# Minibinder design review: a Paenibacillaceae phage portal protein

The target was a phage portal protein from Paenibacillaceae.

Target sequence: MSMKMFFADNAVQAEPQDVVVSDRFLDASGRPAAWKLRAISEELNEEIRGASTKRTKGKGSSGVPELDYNAYLGRMVAACVVYPDLNDAELQQSYGVRGASAVVRKMLLAGEFANLAAKVQEINGFDRDVSEISDEVKN

Starting binder: SPEIEFLEYQIMLFQKALEKVKEKLKKAKGSEDIAQLKFSVKFLERQIKYLKRQLKAAEEEEAQQ

Modelled complex:
Amino acid sequence: MSMKMFFADNAVQAEPQDVVVSDRFLDASGRPAAWKLRAISEELNEEIRGASTKRTKGKGSSGVPELDYNAYLGRMVAACVVYPDLNDAELQQSYGVRGASAVVRKMLLAGEFANLAAKVQEINGFDRDVSEISDEVKN
Amino acid sequence: SPEIEFLEYQIMLFQKALEKVKEKLKKAKGSEDIAQLKFSVKFLERQIKYLKRQLKAAEEEEAQQ
């Protein structure tokens, strides 16, 4: 097979990136604990988009689907956080919520969550297009 | 093609969400609410730009067939 470099065993796996998201969670040395972030596959991204699209109910197909962008954003962010483990039940219970998206929104200040969400988009390459980098301001 | 139609559909969903957020932003009061809505605008705009790049690539690929 002339395309072995594309097989799963030969693909370079992305390692999680260490990112300081908040200075309110300190490690044993008293320094801000790093979070570990990873990109998600397009397959998972499509699944999250689908799960975040509301559908009307009724006889026949009569509604217009509507994107719940807050759910999409929260689920995308939660899927990208490798550490801390946002699916940990004790962590979620300590914040009085269920669900990885809910707990990350409870853990972080509004600005911290916004910065995390922006970093997640960068890691996933949503803002990269080599062929159009210079065309972003073409009006 | 099914890929082009799917991407156009996704873009429409995100554009409708963006318009709703922009309308909320026009009515928003308080610095925290305004900051949150401005972030949502930027998030949705970035996703739409990404999807439009995918659509352009799919259209170019089909034109080469």

All structures and binding outcomes here were predicted by computation, not measured.

## The second helix and its surroundings

The first mutant combined R46S and Q47A in the binder's second helix. Arg46 had rested against target Gln121, and Gln47 had hydrogen-bonded to target Tyr72 and Gln121. According to the structural model, the pair greatly decreased binding. No reliable bound arrangement emerged, perhaps because the shorter side chains could not reach those partners.

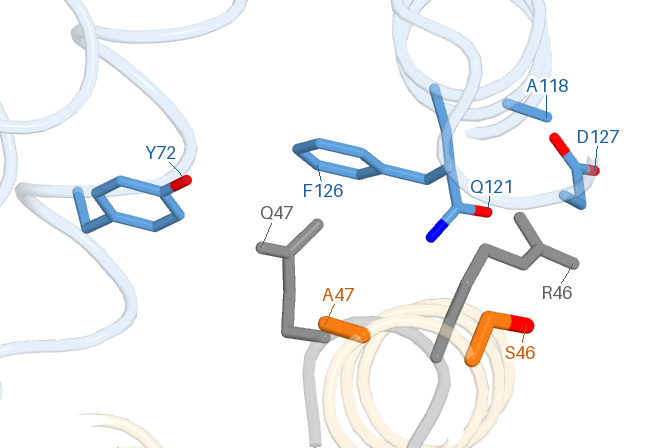
R46S and Q47A near target Tyr72 and Gln121, with old side chains gray, new ones orange and target residues blue. The close-ups each come from a single predicted structure, whose polar contacts are dashed; the text goes by what most predictions agree on, which may be fewer bonds.

S40D changed a serine lying against target Tyr69, while K49N changed a lysine with no lasting target contact. With both introduced into the starting design, the predicted verdict was essentially no change, and neither was kept. Asp40 added a hydrogen bond to Tyr69, apparently worth little.

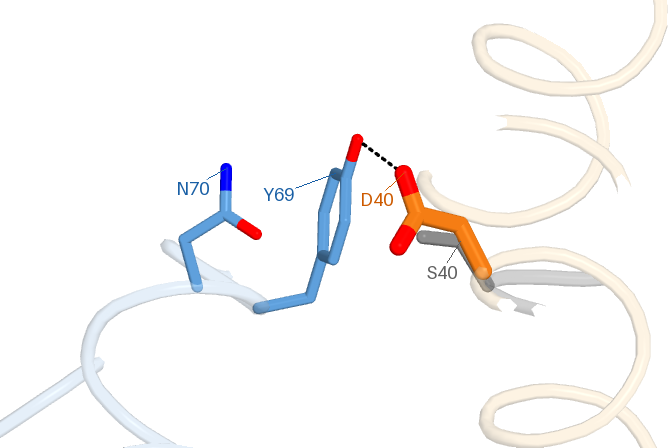
S40D beside target Tyr69 and Asn70.

Y9N replaced a first-helix tyrosine touching target Pro65. Its partner, R53E, replaced an arginine that met target Asp129 and hydrogen-bonded to the backbone of target Phe126 and Arg128. The pair seemed strongly unfavorable to modelled binding. Asn9 lost Pro65, Glu53 only grazed Arg128, and contacts shifted elsewhere. Glutamate cannot donate arginine's hydrogen bonds and may have been repelled by Asp129.

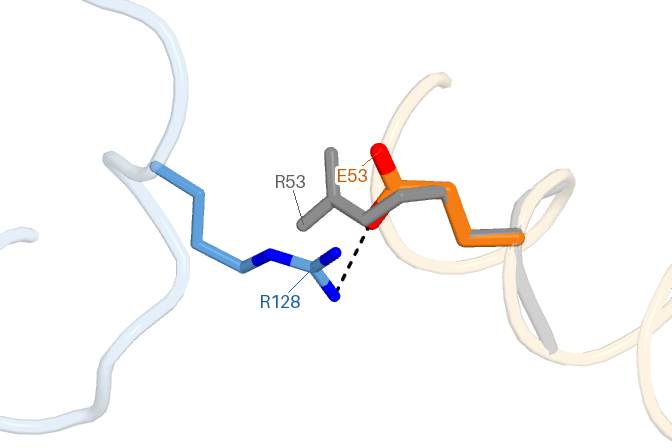
R53E near target Arg128, with the old binder laid onto the new pose.

## The hydrophobic face

F6L altered a first-helix residue that only brushed target Arg49, and F39W enlarged a second-helix ring seated on target Leu73, Ala114 and Ala117. With these in place, predicted binding rose, and this mutant became the best design so far. Leu6 made no lasting contact, while Trp39 kept the same partners. The broader indole probably covered the patch around the small alanines more fully, although neither edit was tested alone.

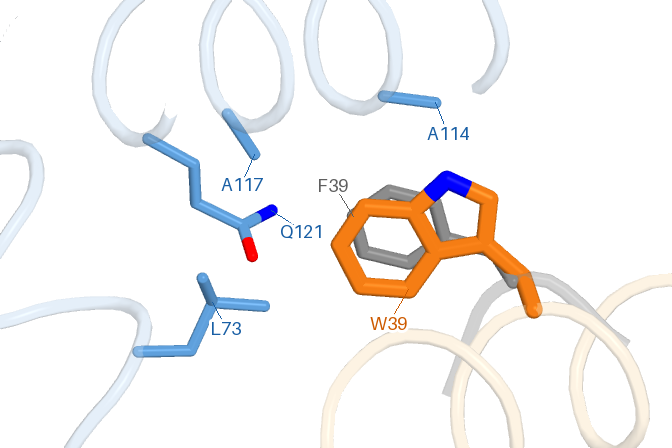
F39W against target Leu73, Ala114 and Ala117.

F43V and Q47L were made on that design. Binder Phe43 had touched target Tyr72, Leu73, Met76 and Gln121, and Gln47 had hydrogen-bonded to Tyr72. Modelled engagement of the target waned sharply. The binder could not be placed with confidence, plausibly because valine left a cavity and leucine offered no hydrogen bond.

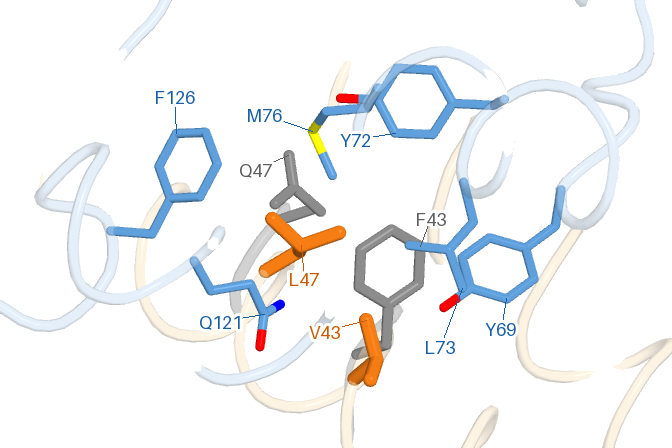
F43V and Q47L near target Tyr72, Leu73, Met76 and Gln121.

A17Q lengthened a first-helix alanine in faint contact with target Leu67 and Tyr69, and K29T changed a loop residue outside the interface. In predicted binding, they made the binder far inferior to the best design so far. Gln17 pressed against both target residues, but binder Val21 lost Tyr69 and Gln47 no longer lay against target Tyr72. The glutamine may have wedged the surfaces apart.

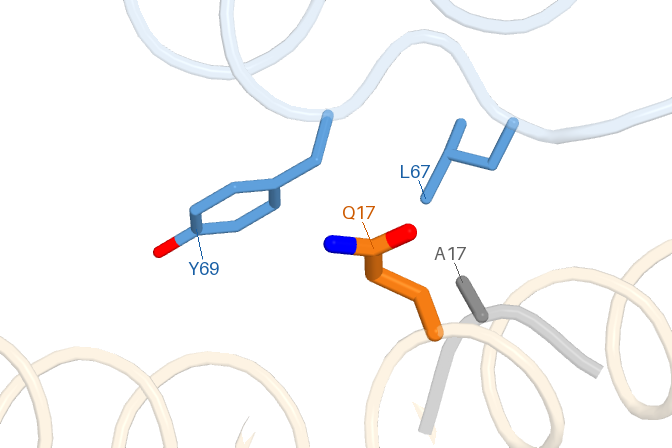
A17Q beside target Leu67 and Tyr69.

Y9L replaced the ring touching target Pro65, and W39F shrank the one on target Leu73, Ala114 and Ala117. According to the model, this decreased binding. Leu9 lost the proline, whereas Phe39 kept its partners. Less aromatic surface at either site could have been responsible.

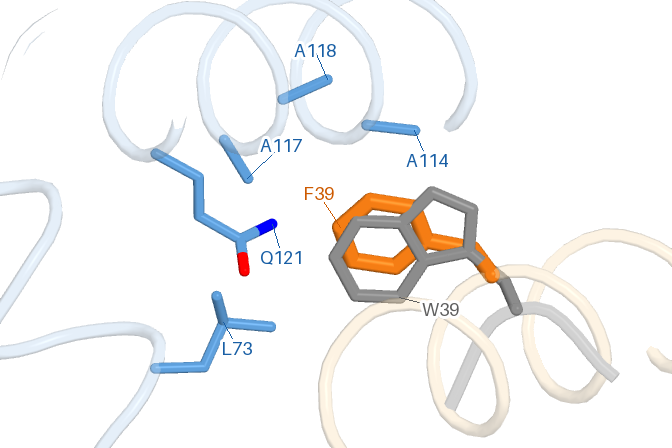
W39F against target Leu73, Ala114 and Ala117.

## Charged edges and neighboring pockets

K16Q changed a first-helix lysine without a steady partner, and R46K an arginine that only skimmed target Gln121, Phe126 and Asp127. Once they were introduced, the computed verdict was improvement, and both were carried forward alongside F6L and F39W. Gln16 merely grazed target Pro65, but Lys46 settled against the residues arginine had skimmed and formed a salt bridge with Asp127. That closer fit was the likelier cause, though it was not isolated.

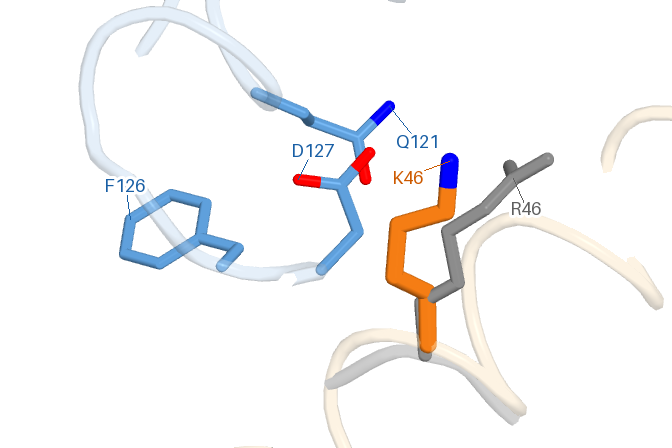
R46K beside target Gln121, Phe126 and Asp127.

L6K changed a leucine lightly touching target Glu46, and came with W39F at the target's Leu73 patch. In the new best design so far, the pair appeared highly unfavorable to predicted binding. Lys6 formed a salt bridge with Glu46, but Phe39 lost Leu73 and binder Val21 lost target Tyr69. The added charge pair apparently could not offset poorer hydrophobic packing.

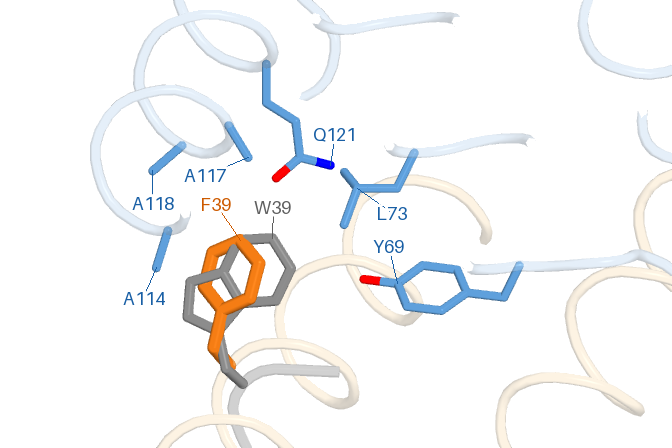
W39F near target Tyr69, Leu73, Ala114 and Ala117.

S31G altered a second-helix serine outside the interface, and S40A one that by now hydrogen-bonded to target Tyr69. With both in place, computed binding stayed about level, and neither was kept. Ala40 still touched the ring, suggesting that the hydrogen bond was dispensable.

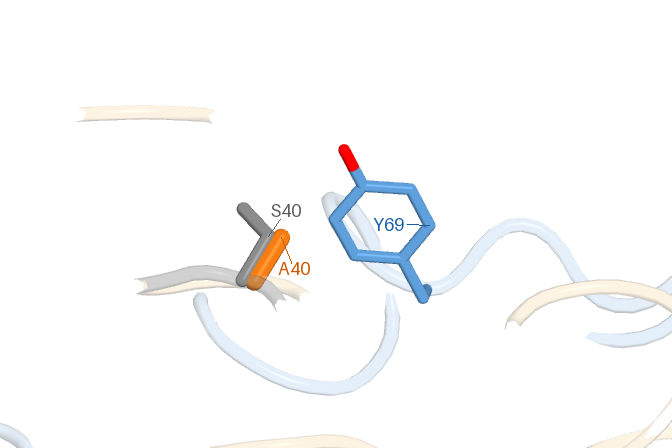
S40A beside target Tyr69.

V21Y enlarged a first-helix valine on target Tyr69. Q47E put a charge on the residue that hydrogen-bonded to target Tyr72 and touched target Phe126. Predicted engagement waned greatly. Both new residues kept those partners, and Glu47 added a hydrogen bond to target Gln121, so the contacts did not explain the loss. Burying a carboxylate among aromatic rings was one possible cost.

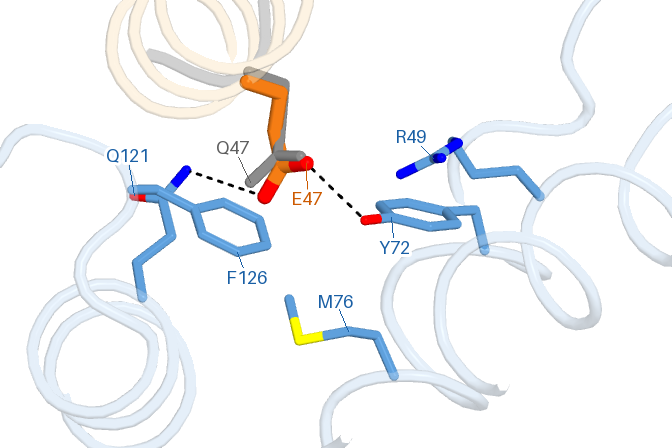
Q47E among target Tyr72, Gln121 and Phe126.

W39F, on target Leu73, Ala114 and Ala117, was next paired with K49G at a position lacking stable contact. The mutant was predicted to bind far worse than the best design so far. Phe39 kept its neighbors, but binder Arg53 lost its hydrogen bond to the target's Arg128 backbone. Asparagine had been tolerated at position 49, so glycine may have loosened the helix, compounding any cost of the smaller ring.

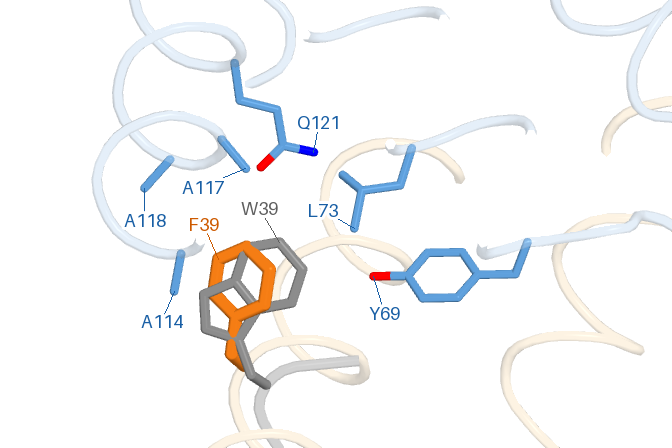
W39F with target Leu73, Ala114, Ala117 and Gln121.

Another mutant joined V21Y, facing target Tyr69, with W39F on the same hydrophobic patch as before. The structural model indicated decreased binding. Tyr21 retained Tyr69, but Phe39 lost target Leu73, and binder Gln47 and Arg53 gave up contacts with target Tyr72 and Phe126, respectively. Every mutant reverting to Phe39 had fared worse, which pointed to a preference for tryptophan.

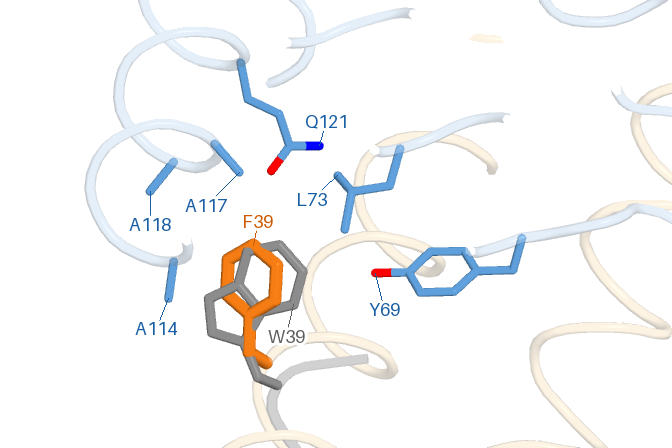
W39F amid target Tyr69, Leu73, Ala114 and Ala117.

## The aromatic center and its flanks

K20R changed the first-helix lysine salt-bridged to target Glu66, and F43I removed the ring against target Tyr72, Leu73 and Gln121. When both were introduced, the predicted verdict was severe impairment. No dependable complex was obtained. As with valine earlier, a branched aliphatic side chain may have been a poor substitute for the flat ring.

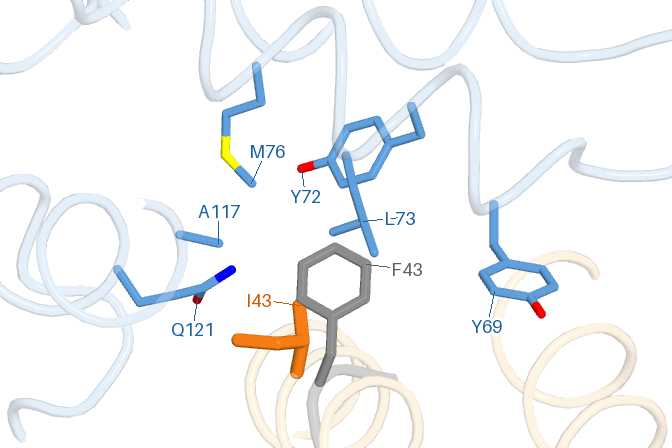
F43I among target Tyr72, Leu73, Met76 and Gln121.

F14R replaced a first-helix ring nestled among target Arg49, Leu67 and Tyr72, while A17V enlarged the alanine near target Leu67 and Tyr69. Together they seemed very unfavorable to modelled binding, and the binder's placement became uncertain. A positive charge beside Arg49 and crowding at position 17 were both plausible causes.

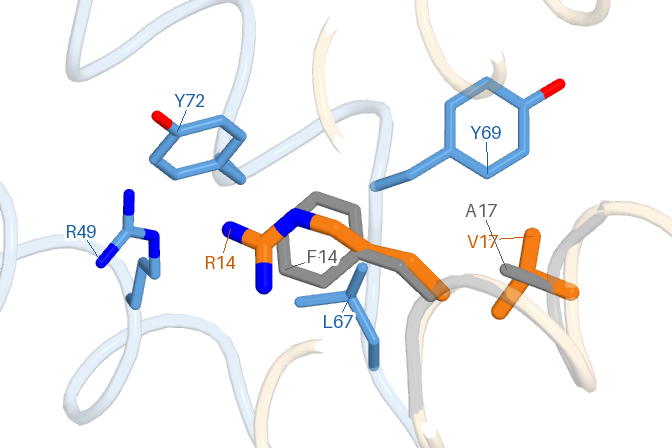
F14R and A17V laid onto the earlier design's pose, near target Arg49, Leu67, Tyr69 and Tyr72.

F14N removed the same ring, and K46E reversed the charge paired with target Asp127. With these in place, expected binding fell steeply. There was no trustworthy pose to inspect, but lost hydrophobic contact and repulsion from Asp127 could each have contributed.

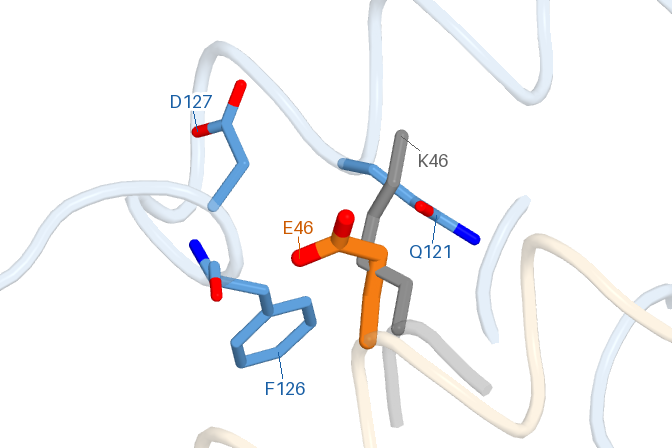
K46E near target Gln121, Phe126 and Asp127.

L51A shortened a second-helix leucine resting on target Arg49, and R53W replaced the arginine bonded to the backbone of target Phe126 and Arg128. Computed engagement dropped sharply, leaving no well-defined binding mode. Alanine probably fell short of Arg49, and tryptophan was unlikely to reproduce arginine's hydrogen bonds.

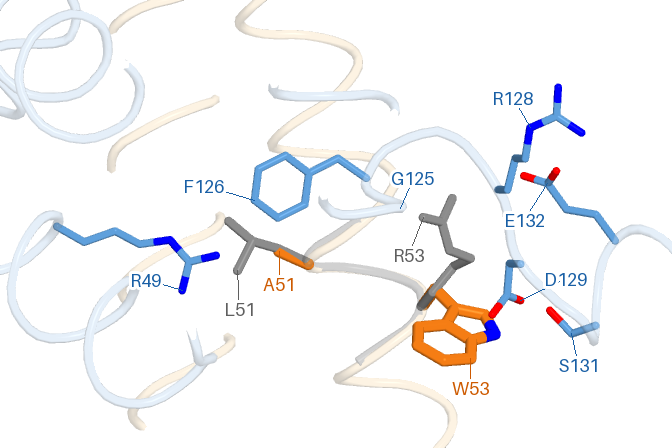
R53W and L51A laid onto the earlier design's pose, near target Arg49, Phe126, Arg128 and Asp129.

K20H changed the lysine paired with target Glu66, and V21L the valine on target Tyr69. In modelled binding, they left the binder far inferior to the best design so far. Leu21 kept Tyr69, but His20 had no lasting partner, and binder Gln47 lost its packing against target Tyr72. Histidine, shorter and mostly neutral, presumably could not sustain the salt bridge.

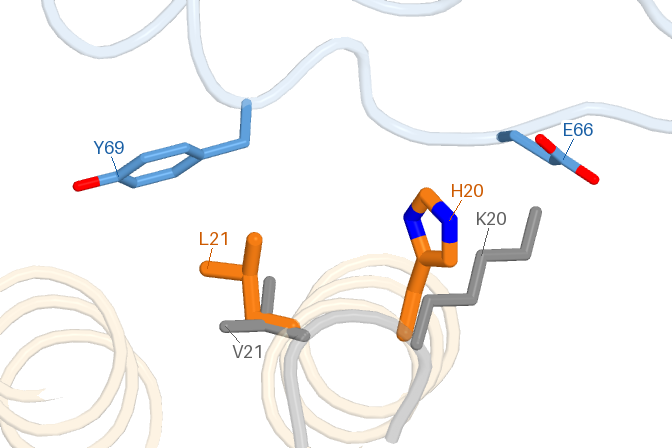
V21L and K20H beside target Glu66 and Tyr69.

## The whole interface

The best design overall carried F6L, K16Q, F39W and R46K. It was predicted to bind far better than the starting design, with a confidently modelled interface.

Final binder: SPEIELLEYQIMLFQQALEKVKEKLKKAKGSEDIAQLKWSVKFLEKQIKYLKRQLKAAEEEEAQQ

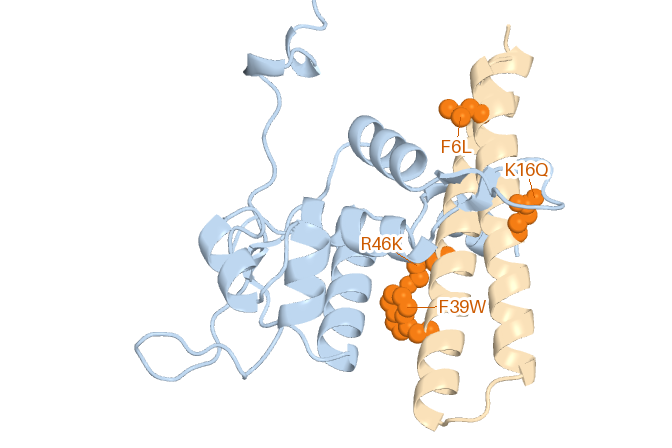
The final complex, with the target pale blue, the binder pale orange and side chains that differ from the start as orange spheres.

The predictions favored a binder with an aromatic center: Phe14 against target Arg49, Leu67 and Tyr72; Phe43 against target Tyr72, Leu73 and Gln121; and a large ring, Trp39, over target Leu73, Ala114 and Ala117. Neutral Gln47 suited target Tyr72, and Tyr9 suited target Pro65. At the edges, they favored positive side chains, with Lys20 for target Glu66, Lys46 for target Asp127 and Arg53 for the backbone of target Phe126 and Arg128. Binder Leu51 lay against target Arg49, while Gln10, Leu13, Leu44 and Tyr50 made contacts but were never varied. Binder position 40 tolerated serine, alanine or aspartate.

The predictions disfavored mutants that shrank or removed those rings, added bulk at binder positions 17 or 21, or placed glutamate at 46, 47 or 53. An extra hydrogen bond or salt bridge did not reliably bring a predicted gain. Because edits always came in pairs, each single-position preference remained an inference.